Minibinder design against a DUF177 domain-containing protein

Target, a DUF177 domain-containing protein from Gemmatimonadota: MLRIDVRALHEGPVETTGLLEPGDETFGGLGLEFDGPVAVEGRLSQTGDDEFFWKAHVKGRVRGTCRRCLRDMVSDLDTEVGVLFSADPDAVEDPAVYPLSAPVIQVDVRPAVREEIALAASAYPLCRQECAGLCARCGADLNDGPCSCTAPSS

Starting binder, 68 residues: QINWLRIKHAIQQLALKYPDDQEKVFEEIRAILRADAEENGYSEEVYKEEVKRGEKNAKKLIKAIKQQ

Predicted complex (target, then binder):
């Protein structure tokens, strides 16, 4: 459940647990290809009038290409999230706060999931730490050994 | 867009890592924002305004973390 009725918070924090399938609308327009669902495990708490703190762990696997050798790969994304949601008019000037419209009836944490996944996926992945990349002249994958570009008989 | 997400995430991570050391969090925020200003050519006035907003945000996050 990633969309919480704020009345549920009267008794204390509420768990925000869910699986978002690869085609979920949350990720629309990001151009990401997921290898399985995105798992969310978190807790939403009220910290003031129309102010809420969300702490969570977001895990996913994203298909991509190595930035150096361009091989297909899968990246494991595992990030911790700690964000505020607020309907306070002054909060709109704070880019790190997710705005809510008054009256606040529910808090949807999926916008924060979307942004954290987009950030984690943009980290310029490498297929391996010691990736040698491609030859700038011929495009050969140097992880398979030296290319023939320096050979005079080729 | 990605740069704003990176900075926002860094502030969150600092607040989560050092909830009992607000001065450490502020110091690190200033370092991150100084580097961003130098890389992107932002004025000293923009840098100072971003620091003020970042420190305010971190203070709110630390308070919220400690209430849990």
């Amino acid at each position: 459940m990633l969309r919480i009725d704020v009345r549920a918070l009267h008794e204390g924090p509420v768990e925000t647990t869910g699986l978002l399938e690869p085609g979920d609308e949350t990720f629309g327009g990001l151009g990401l290809e997921f290898d399985g669902p995105v798992a969310v495990e978190g807790r939403l708490s009220q910290t003031g009038d129309d102010e809420f703190f969300w702490k969570a762990h977001v895990k996913g696997r994203v298909r991509g290409t190595c930035r150096r050798c361009l091989r297909d790969m899968v990246s494991d994304l595992d990030t911790e999230v700690g964000v505020l949601f607020s309907a306070d008019p002054d909060a709109v000037e704070d880019p790190a706060v997710y705005p809510l419209s008054a009256p606040v009836i529910q808090v949807d944490v999926r916008p924060a999931v979307r942004e954290e996944i987009a950030l984690a996926a943009s980290a310029y992945p490498l297929c391996r730490q010691e990736c040698a990349g491609l030859c700038a002249r011929c495009g050969a994958d140097l992880n398979d050994g030296p290319c023939s570009c320096t050979a005079p008989s080729s | 867009q990605i740069n704003w997400l990176r900075i926002k995430h860094a502030i969150q991570q600092l607040a989560l890592k050092y909830p009992d050391d607000q001065e450490k969090v502020f110091e690190e925020i200033r370092a991150i924002l100084r580097a961003d200003a130098e890389e992107n050519g932002y004025s000293e006035e923009v840098y100072k305004e971003e620091v003020k907003r970042g420190e305010k945000n971190a203070k709110k996050l630390i308070k919220a973390i400690k209430q849990q």

The site combined a hydrophobic patch on the target's strands (Phe53, Val83, Leu84), a loop running from Asp94 to Tyr98, and a helix bearing Glu115, Glu116 and Leu119. Binder helix 1 lay against the glutamates and the backbone of target Glu80 and Gly82, while helix 3 covered the patch and reached the loop. All structures and outcomes here were computed, and none was checked by experiment. Each trial started from the baseline, the best design up to that point.

Trial 1. Following L5F, Q12N and R53G, the complex showed impaired predicted binding. The binder's shorter Asn12 kept the hydrogen bond to the target's Gly82 backbone but no longer reached Glu116 or Val83. Binder Phe5 met target Glu115 as leucine had, and Gly53 gave up a glancing contact with target Glu93. Glycine may also have destabilised helix 3.

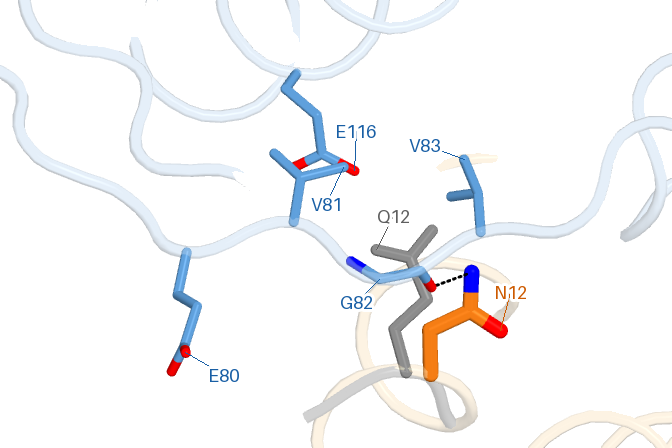
Q12N beside target Gly82, Val83 and Glu116, with the old side chain gray, the new one orange and target residues blue. Here and below, any dashes link polar atoms that lie close in one sampled model; the text goes by what most predictions agree on, which may be fewer bonds.

Trial 2. With L5K, H9Y and Q13R, modelled engagement with the target likely faded. Binder Arg13 gained a salt bridge to target Glu116, but binder positions 9 and 12 lost their hydrogen bonds to that carboxylate, and Lys5 only grazed target Glu115. The added positive charge apparently did not make up for these losses.

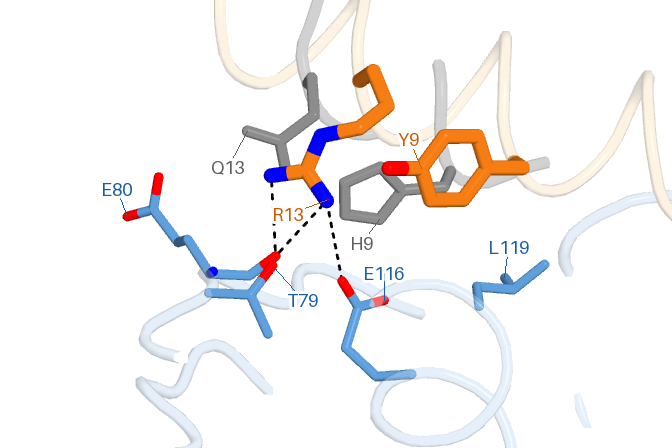
H9Y and Q13R with target Glu80, Glu116 and Leu119.

Trial 3. For N57H, binding was expected to rise, and the variant became the baseline. Like asparagine, binder His57 hydrogen-bonded to target Asp94 and rested against Ala96. The unchanged partners left the gain unexplained, though the ring may have fitted the loop more closely.

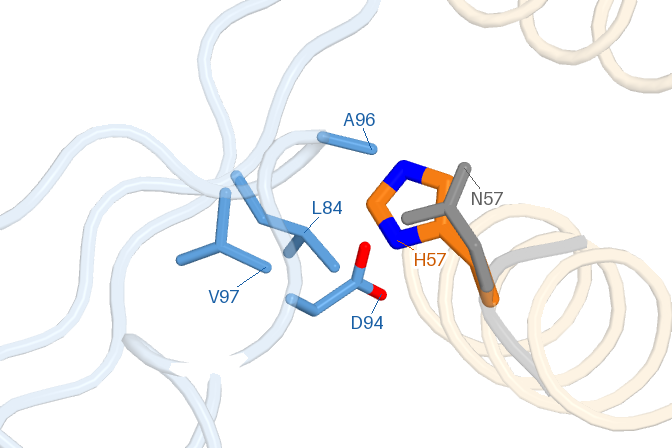
N57H with target Leu84, Asp94, Ala96 and Val97.

Trial 4. L5V, Q12N and K60R gave a predicted improvement on the baseline and were carried forward. Binder Arg60 exchanged lysine's salt bridge to target Glu51 for one to Asp94, kept Leu84 and added Ala91. Binder Val5 retained target Leu119 but left Glu115, and binder Asn12 only brushed the strand. Binder Ala64 and Gln67 reached target Thr47. Arginine's longer reach was a plausible cause, though it was not tested alone.

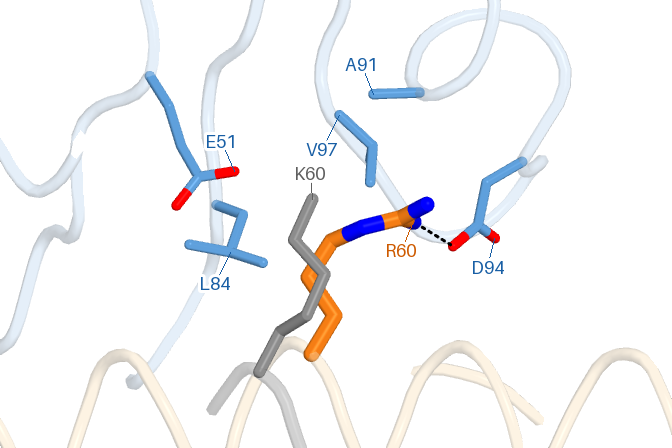
K60R with target Glu51, Leu84, Ala91 and Asp94.

Trial 5. H9F with L16F was predicted to be highly detrimental to binding. In the baseline, binder His9 hydrogen-bonded to target Glu116 and touched Leu119, while binder Leu16 lay on target Glu80 and Gly82. The variant could not be placed reliably, so its contacts were unknown. Losing a hydrogen-bond donor or crowding the strand could have been responsible.

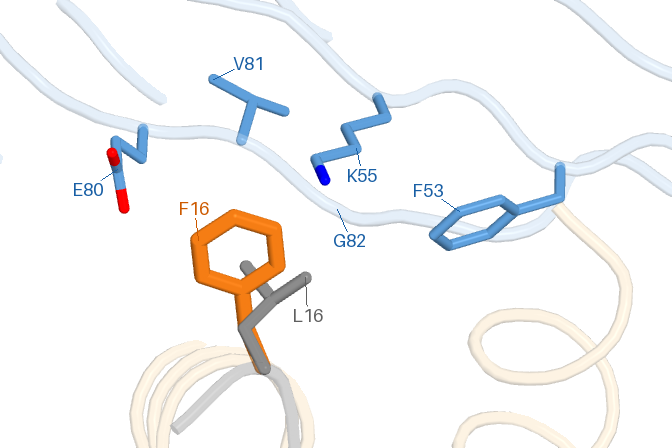
L16F with target Phe53, Lys55, Glu80 and Gly82.

Trial 6. In computed binding, the R60M and I65F variant underperformed the baseline by a wide margin. Binder Met60 kept target Leu84 but lost Ala91 and the Asp94 salt bridge. Binder Phe65 stayed on target Phe53 and added Lys55, while binder Gln68 lost its hydrogen bond to target Ser45. The missing polar contacts probably outweighed any extra packing.

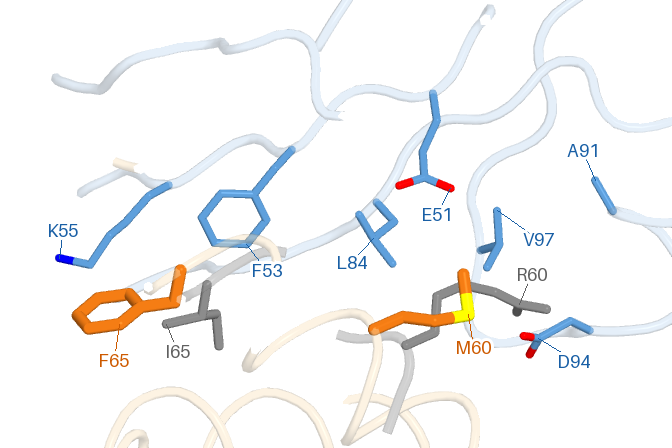
R60M and I65F with target Phe53, Lys55, Leu84 and Asp94.

Trial 7. Following I7V and L61M, the complex showed improved predicted binding, and both substitutions were kept. Binder Met61 covered target Phe53, Val83 and Leu84 as leucine had, and position 7 stayed off the interface. Binder Trp4, Asn12 and Ala64 gained contact with target Ala96, Gly82 and Leu84 respectively, although binder Gln68 lost its bond to target Ser45. The binder may have settled more closely onto the site.

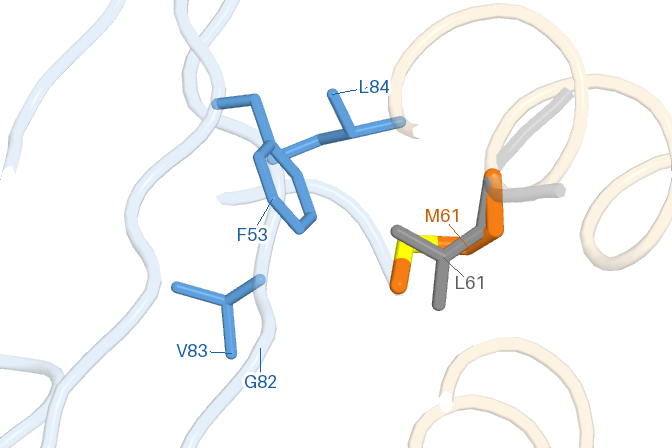
L61M with target Phe53, Val83 and Leu84.

Trial 8. With Q13L, L16F and A64P, modelled engagement likely faded sharply. No dependable placement emerged. In the baseline, binder Gln13 had hydrogen-bonded to the target's Glu80 backbone, binder Leu16 had touched target Lys55, Glu80 and Gly82, and binder Ala64 had met target Thr47, Phe53 and Leu84. A lost polar group, extra bulk and a proline within a helix were all possible causes.

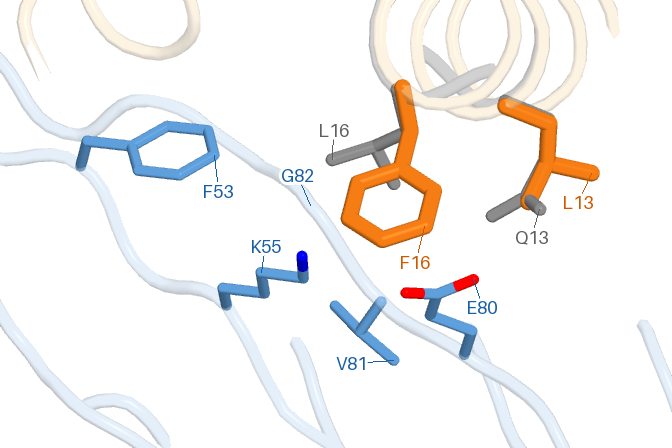
L16F and Q13L, with the variant laid onto the earlier design's pose, near target Lys55, Glu80 and Gly82.

Trial 9. For K8R with R60M, binding was expected to fall steeply. Binder Arg8 preserved the salt bridge to target Glu115 and added Tyr98 packing and a hydrogen bond to the Pro95 backbone. Binder Met60 again lost target Asp94 and Ala91. The second large setback with R60M suggested that the charge pair mattered more than the gains elsewhere.

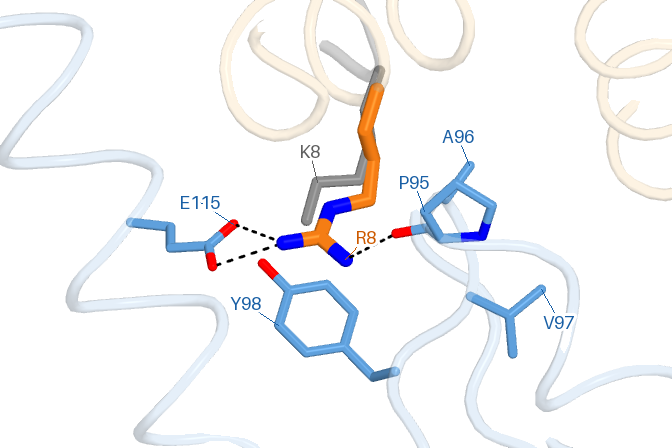
K8R with target Pro95, Ala96, Tyr98 and Glu115.

Trial 10. A37V and Y42L brought essentially no predicted change from the baseline and were not kept. Binder position 37, in helix 2, and position 42, in a loop, had no lasting contact with the target before or after, which fitted the neutral result.

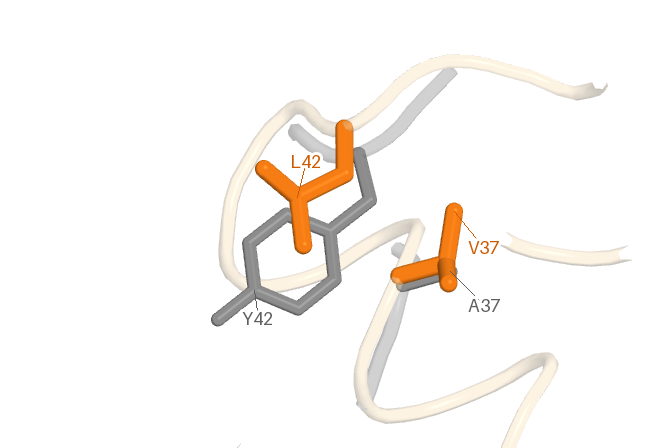
A37V and Y42L, with no target residue near enough to draw.

Trial 11. R6E with R60K was predicted to be strongly detrimental to binding. Binder Glu6 lost arginine's contact with target Leu119. Binder Lys60 paired with target Glu51 in place of Asp94, and binder His57 also let go of Asp94. Weaker anchoring of the loop may have combined with repulsion between the new glutamate and the target's acidic helix.

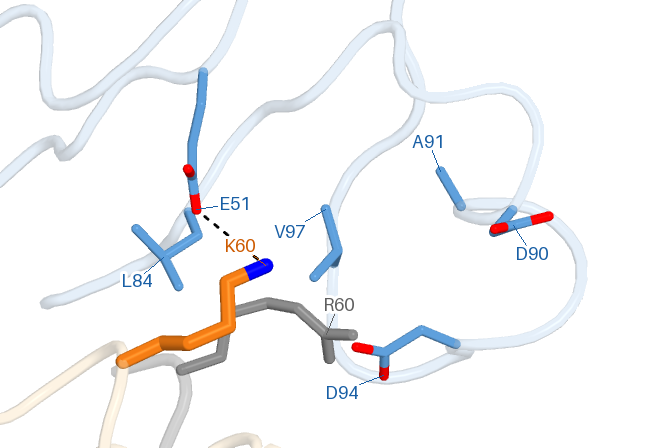
R60K with target Glu51, Leu84, Ala91 and Asp94.

Trial 12. The L33I and Y42L variant outperformed the baseline in computed binding and replaced it. Neither binder position, in helix 2 and the following loop, made persistent target contact before or after, and binder Leu16 lost its contact with target Glu80. The contacts did not explain the gain, which may have arisen within the binder's fold.

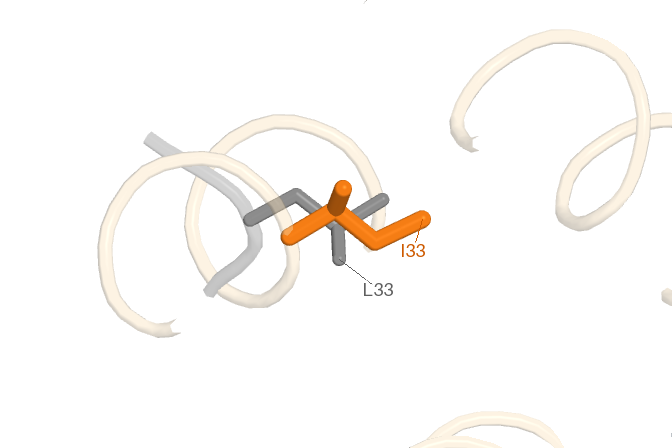
L33I, with no target residue near enough to draw.

Trial 13. Following A64P, the complex showed impaired predicted binding. Binder Pro64 touched target Thr47 and Phe53 just as alanine had. Because proline lacks the backbone amide hydrogen that a helix uses, strain in helix 3 was a likelier cause than lost contact.

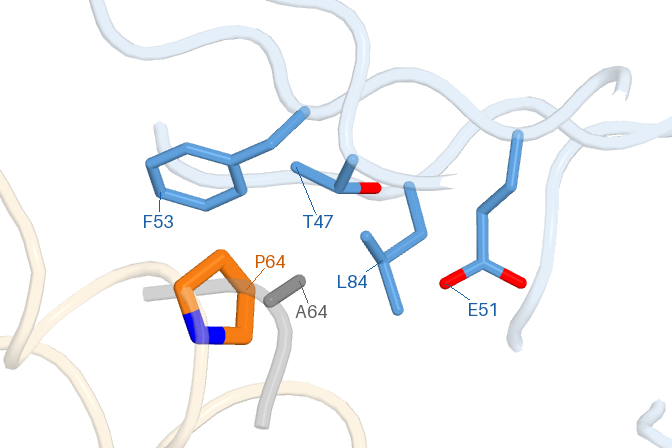
A64P with target Thr47, Glu51, Phe53 and Leu84.

Trial 14. With E39A, R53K and M61L, modelled engagement likely remained steady, and the baseline stood. Binder position 39 stayed clear of the target, and Lys53 met target Pro95 as arginine had. Binder Leu61 kept target Phe53 and Leu84 but lost Val83, while binder Asn12 released target Gly82. Either leucine or methionine thus seemed acceptable on the hydrophobic patch.

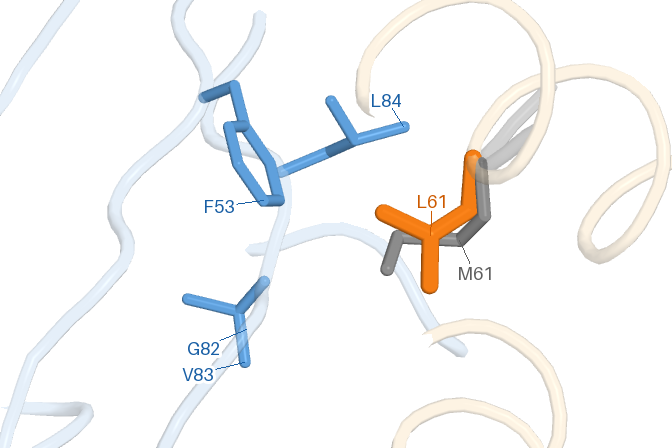
M61L with target Phe53, Gly82, Val83 and Leu84.

Trial 15. For H9I with H57W, binding was expected to fall greatly. Binder Ile9 lay against target Glu116 and Leu119 without histidine's hydrogen bond. Binder Trp57 spread over target Leu84, Ala96 and Val97 but lost the bond to Asp94. Hydrophobic contact appeared to be a poor exchange for bonds to these carboxylates.

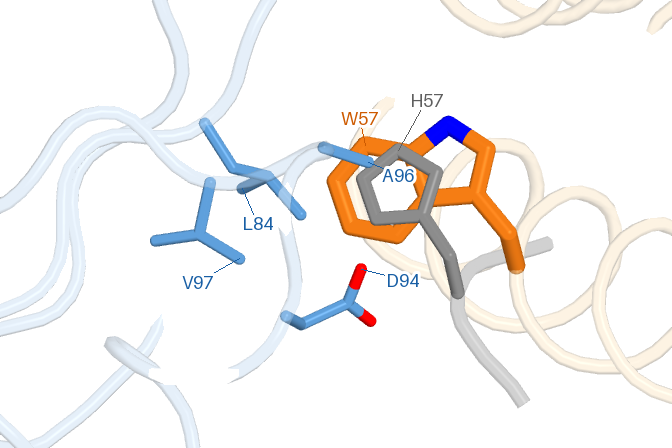
H57W with target Leu84, Asp94, Ala96 and Val97.

Trial 16. H57L alone was predicted to be severely detrimental to binding. Binder Leu57 kept target Ala96 but could not hydrogen-bond to Asp94. Binder Arg60 also lost its packing against target Ala91 and Asp94 and gained a salt bridge to Glu51. Histidine therefore seemed both to hold the loop and to help position the arginine.

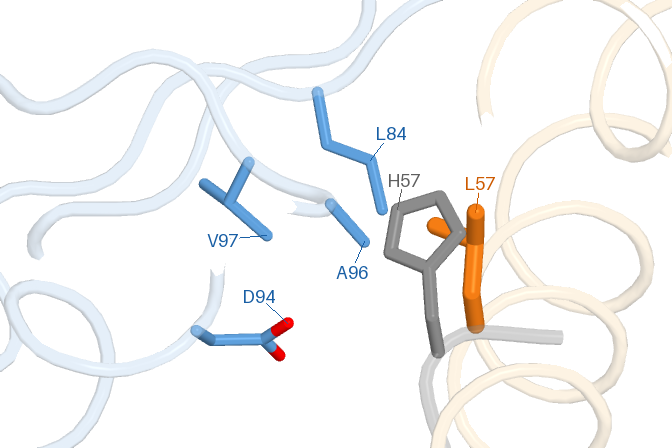
H57L with target Leu84, Asp94, Ala96 and Val97.

The best design came from trial 12 and carried L5V, I7V, Q12N, L33I, Y42L, N57H, K60R and L61M. Its predicted binding was far better than the starting binder's, and its interface was modelled with confidence.

Final binder: QINWVRVKHAINQLALKYPDDQEKVFEEIRAIIRADAEENGLSEEVYKEEVKRGEKHAKRMIKAIKQQ

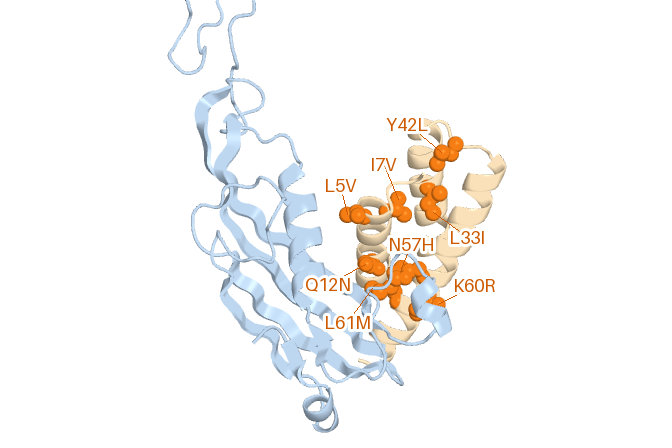
The whole final complex, with the target pale blue, the binder pale orange and side chains that differ from the start as orange spheres.

The predictions favored a binder that held target Asp94 from helix 3, with His57 supplying a hydrogen bond and Arg60 a salt bridge. Single substitutions supported the histidine, whereas the case for arginine rested on combined ones. Further along, nonpolar binder residues covered the patch around target Phe53: methionine or leucine at 61, Ala64 and Ile65. On helix 1, the favored design paired binder Lys8 with target Glu115 and binder His9 with target Glu116. The binder's Asn12 and Gln13 amides bonded to the target's strand backbone, with binder Leu16 packed alongside.

The predictions disfavored leucine at binder position 57 and proline at 64. Variants that replaced binder His9 or Arg60, or introduced Glu6, Phe16 or Trp57, also fared worse, always alongside other substitutions. Overall, they favored keeping polar partners for the target's carboxylates over adding hydrophobic bulk.